Designing a minibinder against the UPF0145 protein SAV_4658

The target was SAV_4658, a UPF0145 family protein from Streptomyces avermitilis. Its sequence was: MGIEEYGGGQGPHSDVLVVTTNDVPGYRVQHVIGEVFGLTVRSRHLGSQIGAGLKSMIGGELKGLTKTLVETRNQAMERLVEQARVRGGNGILMMRFDVTEAADVGTEVCAYGTAVVLVKA

The starting design was a helical minibinder of 70 residues: DVDDIAMKLFNRFMITDDPEERERIGEKFKELIEKYGKSLLEEGGDDEDLDRYLTALAYYRQFLRQYLAQ

Predicted structure:
């Protein structure tokens, strides 16, 4: 499980610094690589059926939905970092999440930002 | 897995500057989505299979957004 690894700078995925700002104190941008994205979708947990199912029982699973969204967000973050890494970046600036709900699809999470090469200032 | 394949297609699209390669990636993307979706509908799957397919679809939609935005 890589939760701490992508957020904390430990483990194989920790070589990319991710921030929501346009700068990082102590670092300067050597060059800009471009936009990077990480996406994950979680369905409504209705097996292989779409849309129908046990929606009357879904109301009692608010905690499960919240947990699924957190896991979905973490996976999107891992994929965001991977795209930056394969493009040669060690930083992602202006990171944002877009969360989209669709009636018959579920929850889509898109993490995005600007991949850069950072050097110590 | 189909979501990882879709991610790699999208990553290649974001790297390449070749318009012909970008078009070929789009064709591969469409083929991947159609074939896997048909397999899922005909053979079935569990929630994880559906999640992976829907994730691949999300990548395809993002590819289309980026492709049309130039």
């Amino acid at each position: 499980m890589g939760i701490e690894e992508y957020g904390g700078g430990q483990g194989p995925h920790s070589d990319v610094l991710v921030v929501t700002t346009n700068d990082v104190p102590g670092y300067r941008v050597q060059h800009v690589i471009g936009e990077v994205f990480g996406l994950t979708v979680r369905s409504r947990h209705l097996g292989s059926q779409i849309g129908a199912g046990l929606k009357s029982m879904i109301g009692g699973e608010l905690k499960g939905l919240t947990k699924t969204l957190v896991e979905t967000r973490n996976q999107a973050m891992e994929r965001l970092v991977e795209q930056a890494r394969v493009r040669g970046g060690n930083g992602i600036l202006m990171m944002r999440f877009d969360v989209t709900e669709a009636a018959d699809v579920g929850t889509e999470v898109c993490a995005y930002g600007t991949a850069v090469v950072l050097v110590k200032a | 897995d189909v979501d990882d394949i879709a991610m790699k297609l999208f990553n290649r699209f974001m790297i390449t500057d070749d318009p012909e390669e970008r078009e070929r990636i789009g064709e591969k993307f469409k083929e991947l989505i159609e074939k896997y979706g048909k397999s899922l509908l005909e053979e079935g799957g569990d929630d994880e299979d559906l999640d992976r397919y829907l994730t691949a679809l999300a990548y395809y939609r993002q590819f289309l957004r980026q492709y049309l935005a130039q």

The site on the target combined strand residues, including F37 through R42 and V105, with the loop residue S43 and a helical surface bearing R79, Q83, V86 and R87. All structures and binding outcomes here were predicted by computer, and none was measured. The starting design, which had no reliable placement on the target, served as the first running best. Mutation positions always refer to the binder.

The first mutant changed M to E at position 14, in the first helix, where no contacts could be assigned. Predicted binding stayed level, as poor as before. The binder still had no reliable placement, and the mutation was set aside.

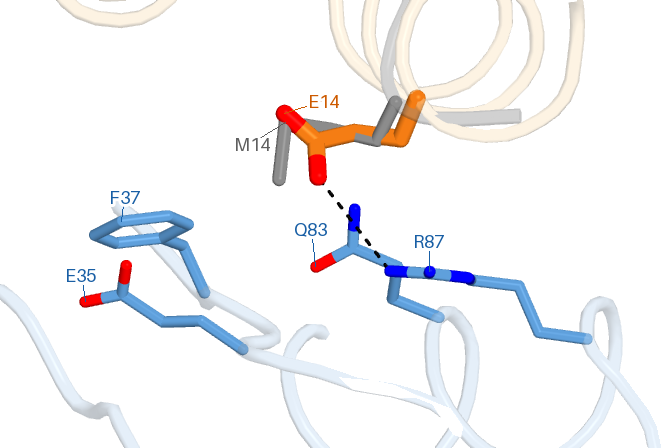
M to E at position 14, with the old side chain in gray, the new one in orange, and target E35, F37, Q83 and R87 in blue. Here and below, any dashes link polar atoms that lie close in one sampled model; the description keeps to bonds found in a majority of the models.

The second mutant changed F to Y at position 10 and Y to W at position 59, in the first and third helices. Neither residue had a defined partner. Adding these mutations was predicted to make binding no different. No dependable complex emerged, and neither was kept.

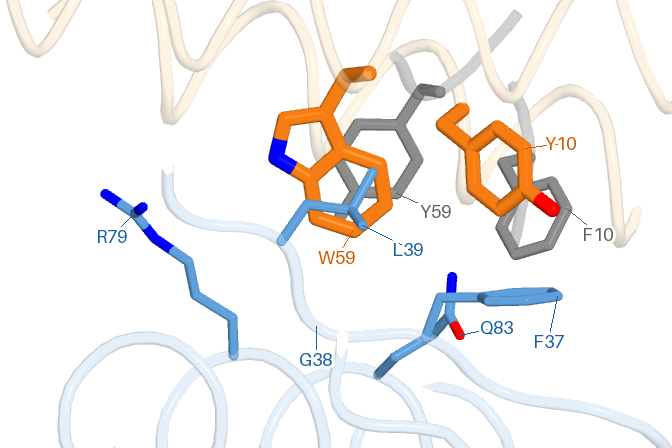
F to Y at position 10 and Y to W at position 59, with target F37, L39, R79 and Q83.

The third mutant changed D to Y at position 51, a third-helix residue also without assignable contacts. In its presence, modelled binding appeared unaffected. The placement remained uncertain, and the starting design stayed the running best.

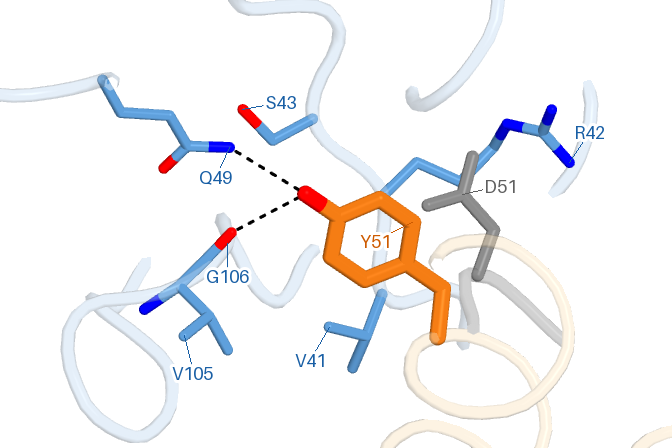
D to Y at position 51, with target V41, R42, S43 and V105.

The fourth mutant changed L to K at position 41, in the second helix, and Q to M at position 62, in the third. Neither had known contacts. Predicted binding rose sharply, and this became the running best. The binder now took a defined position, with its M62 resting against target F37 and its K41 making no lasting contact. A flexible, nonpolar methionine suits an aromatic ring, which may explain the gain, but the mutations were not tested separately.

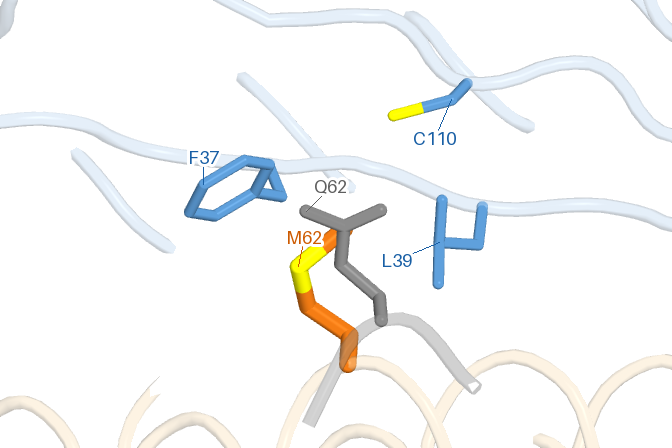
Q to M at position 62, with target F37, L39 and C110.

The fifth mutant changed D to E at position 51 and Y to I at position 59. Binder D51 had touched target R42 and hydrogen-bonded to the side chain and backbone of S43. Binder Y59 had lain against target L39 and R79, hydrogen-bonding to the L39 backbone. Adding the pair was expected to make binding weaker, so it was discarded. E51 kept the bond to the target's S43 backbone and gained a hydrogen bond to T66 and a salt bridge with K67, while I59 touched only target L39. Isoleucine lacks tyrosine's hydroxyl and reach, a loss the new contacts perhaps could not repay.

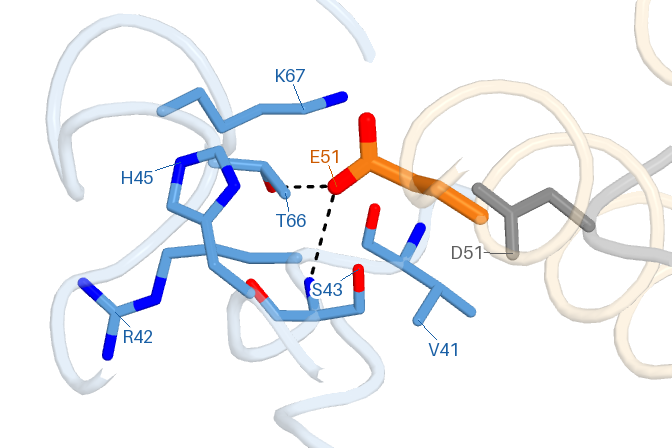
D to E at position 51, with target R42, S43, T66 and K67.

The sixth mutant changed D to S at position 46, a loop residue with no persistent target contact. With serine present, computed binding appeared enhanced, and the mutation joined the running best. S46 also stayed clear of the target, and binder D3 ceased to pack against target R79, so the contacts did not explain the gain.

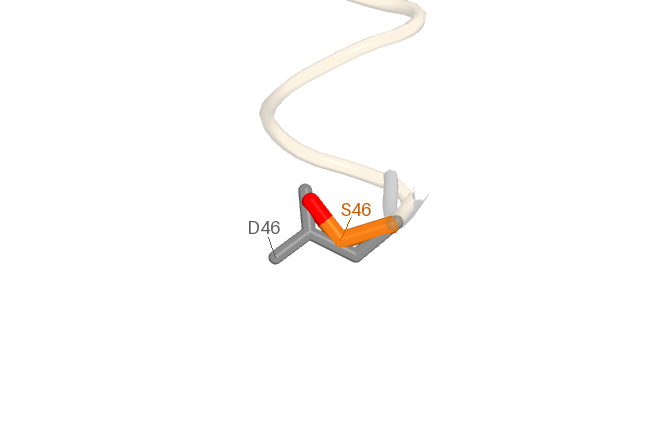
D to S at position 46, with no target residue near enough to draw.

The seventh mutant changed Y to L at position 67 and L to K at position 68, near the end of the third helix, where neither engaged the target. Predicted binding rose, and both were carried into the running best. The new residues made no lasting contacts either, and binder M14 lost touch with target Q83. A more polar helix end may have suited the binder itself, but the interface offered no explanation.

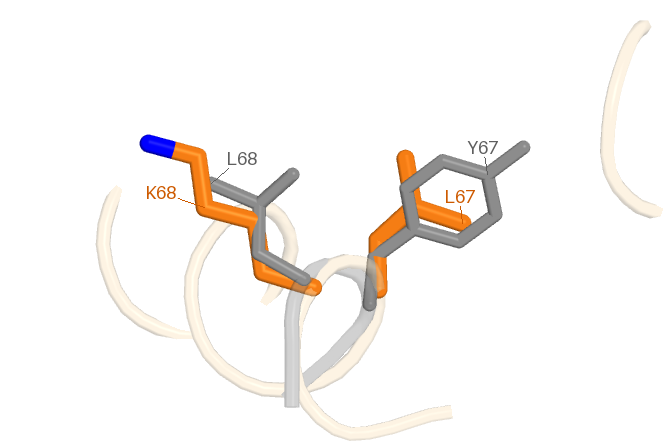
Y to L at position 67 and L to K at position 68, with no target residue in drawing range.

The eighth mutant changed L to F at position 54 and Y to L at position 59. Binder L54 had sat against target V41 and V105, and Y59 against target L39 and R79. Adding these mutations was predicted to make binding far weaker, and they were dropped. The binder no longer had a reliable placement. Phenylalanine may have crowded the valines, and leucine could not supply tyrosine's hydrogen bond; either could have been responsible.

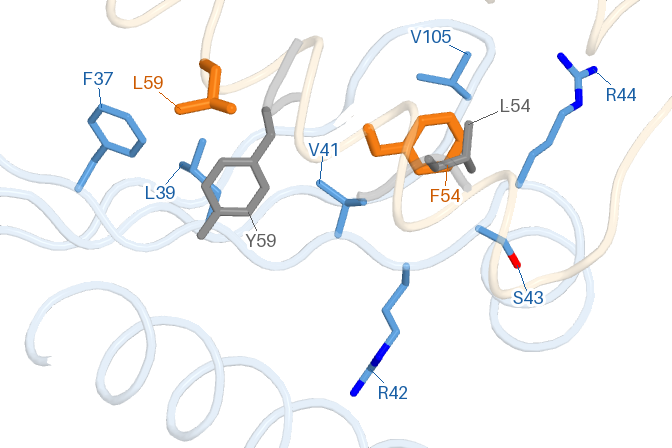
L to F at position 54 and Y to L at position 59, with target F37, L39, V41 and V105.

The ninth mutant changed L to N at position 50, which had touched target S43, and Y to M at position 59, the partner of target L39 and R79. In their presence, modelled binding appeared greatly diminished, and the running best stood. Binder N50 made no stable contact, while M59 kept the packing but lost the backbone hydrogen bond. Binder R52 also came near the like-charged target R79. Packing alone may be insufficient at position 59, though the loss at position 50 could also have mattered.

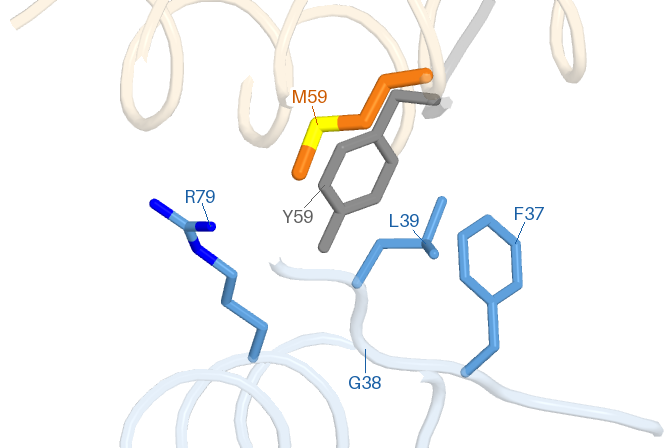
Y to M at position 59, with target F37, G38, L39 and R79.

The tenth mutant changed D to E at position 3 and Q to F at position 66. Binder D3 had packed and formed a salt bridge with target R79, and Q66 had touched target F37. Predicted binding dropped, and neither was kept. Both replacements preserved those contacts, but binder F10 parted from target Q83, and binder Y59 from target R79. The larger side chains may have nudged the helices out of position.

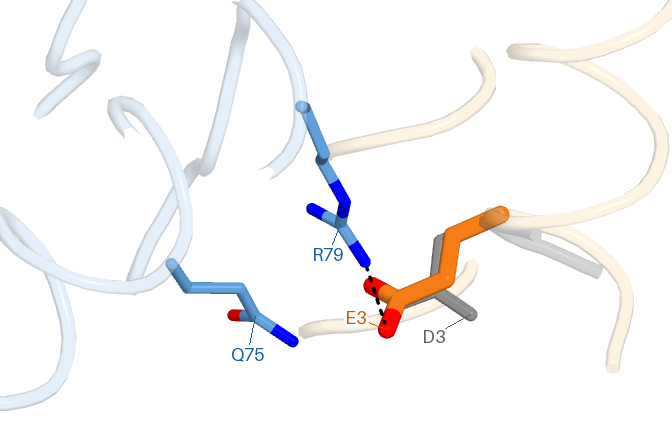
D to E at position 3, with target Q75 and R79.

The eleventh mutant changed E to K at position 31, a second-helix residue without a regular target partner. Adding it was expected to make binding about the same, and the running best was retained. K31 also stayed off the interface, probably why the charge reversal was tolerated, although some contacts shifted elsewhere.

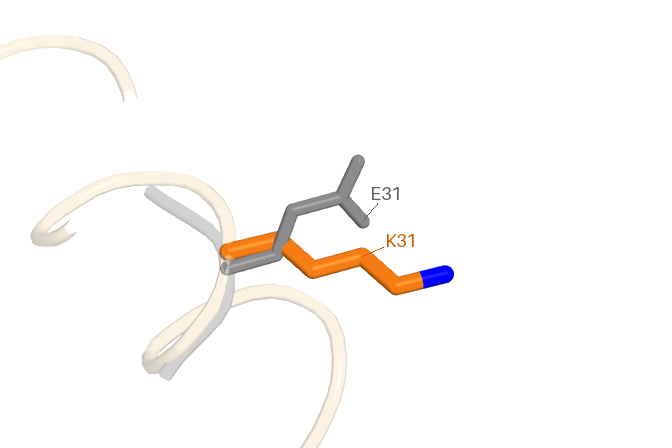
E to K at position 31, with no target residue close enough to show.

The twelfth mutant changed T to E at position 55 and K to L at position 68. Binder T55 had hydrogen-bonded to the backbone of target V41, whereas K68 had no partner. With these mutations, computed binding appeared greatly diminished, and both were rejected. No dependable complex remained. Since earlier designs had docked with leucine at position 68, the likelier cause was a long, charged glutamate replacing a compact hydroxyl group beside the target strand, although this was not isolated.

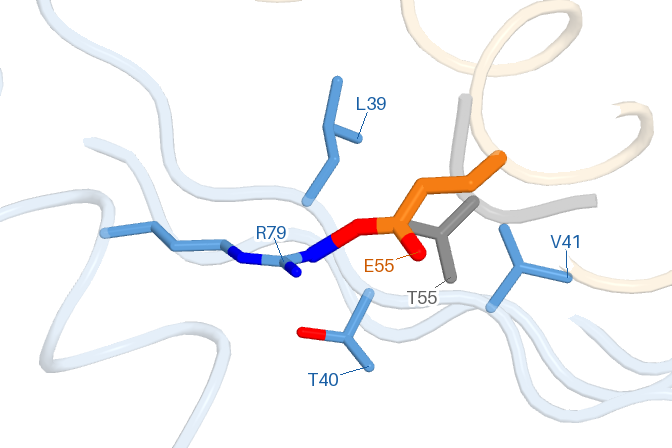
T to E at position 55, with target L39, T40, V41 and R79.

The thirteenth mutant changed M to Q at position 14, which had rested on target R87, and L to A at position 54, which had met target V41 and V105. Predicted binding dropped steeply, leaving the running best in place. Binder Q14 hydrogen-bonded to target Q83, and A54 still touched the valines, but binder D4 lost its salt bridge with target R79. Both mutations removed nonpolar surface, which plausibly loosened the fit.

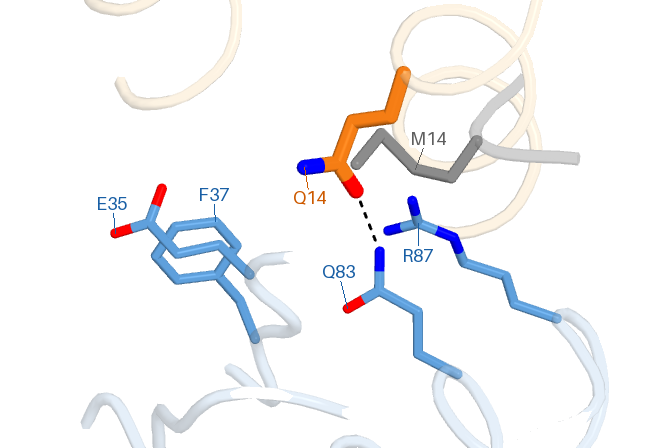
M to Q at position 14, with target E35, F37, Q83 and R87.

The fourteenth mutant changed F to N at position 10 and N to H at position 11. Binder F10 had packed against target F37 and Q83, while N11 had hydrogen-bonded to target Q83 and touched it and V86. Adding the pair was predicted to make binding much weaker, and it was discarded. N10 only grazed the ring's former partners, and H11 lay against target E82, Q83 and V86 without the hydrogen bond. Losing the aromatic packing, the bond or both probably accounted for the decline.

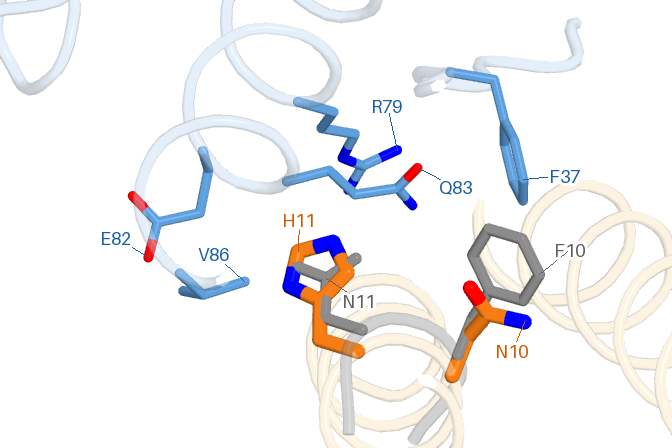
F to N at position 10 and N to H at position 11, with target F37, E82, Q83 and V86.

The fifteenth mutant changed D to E at both positions 3 and 51. Binder D3 had formed a salt bridge with target R79, and D51 had paired with target R42 while hydrogen-bonding to S43. With the glutamates present, modelled binding appeared diminished, and they were not kept. The salt bridges survived, but E3 stopped packing against target R79, and E51 bonded only to the backbone of target S43. Since charge was unchanged, side-chain length seemed to matter at one or both positions.

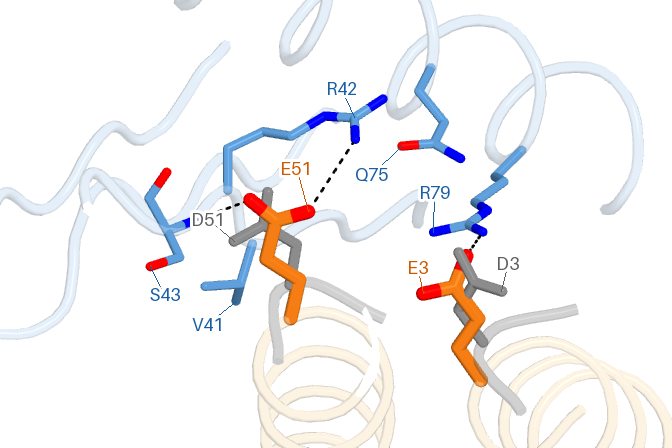
D to E at positions 3 and 51, with target R42, S43, Q75 and R79.

The best design overall was the seventh mutant, with a confidently modelled interface and far better predicted binding than the start. It carried L to K at position 41, D to S at position 46, Q to M at position 62, Y to L at position 67 and L to K at position 68. Its sequence was: DVDDIAMKLFNRFMITDDPEERERIGEKFKELIEKYGKSLKEEGGSDEDLDRYLTALAYYRMFLRQLKAQ

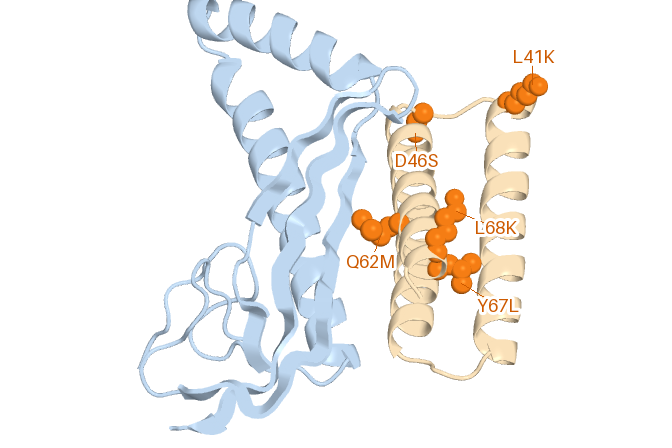
The whole final complex, with the target in pale blue, the binder in pale orange, and side chains that differ from the start as orange spheres.

For this target, the predictions favored a binder whose third helix followed the exposed strand. That meant a short acid at position 51 for target R42 and S43, leucines at 50 and 54 for target S43 and the V41 and V105 pair, hydroxyl-bearing T55 and Y59 for the strand backbone, and M62 with Q66 against target F37. In the first helix, they favored aspartates at 3 and 4 with M7 around target R79, an aromatic F10 for target F37, the N11 amide for target Q83, and nonpolar M14 and I15 along target V86 and R87.

The predictions disfavored mutants that lengthened the aspartates, removed the hydroxyls facing the strand, resized binder L54 or made its nonpolar packing neighbors polar. Those mutations came in pairs, so their individual costs remained uncertain. Once the interface had formed, predicted gains came only from positions outside it.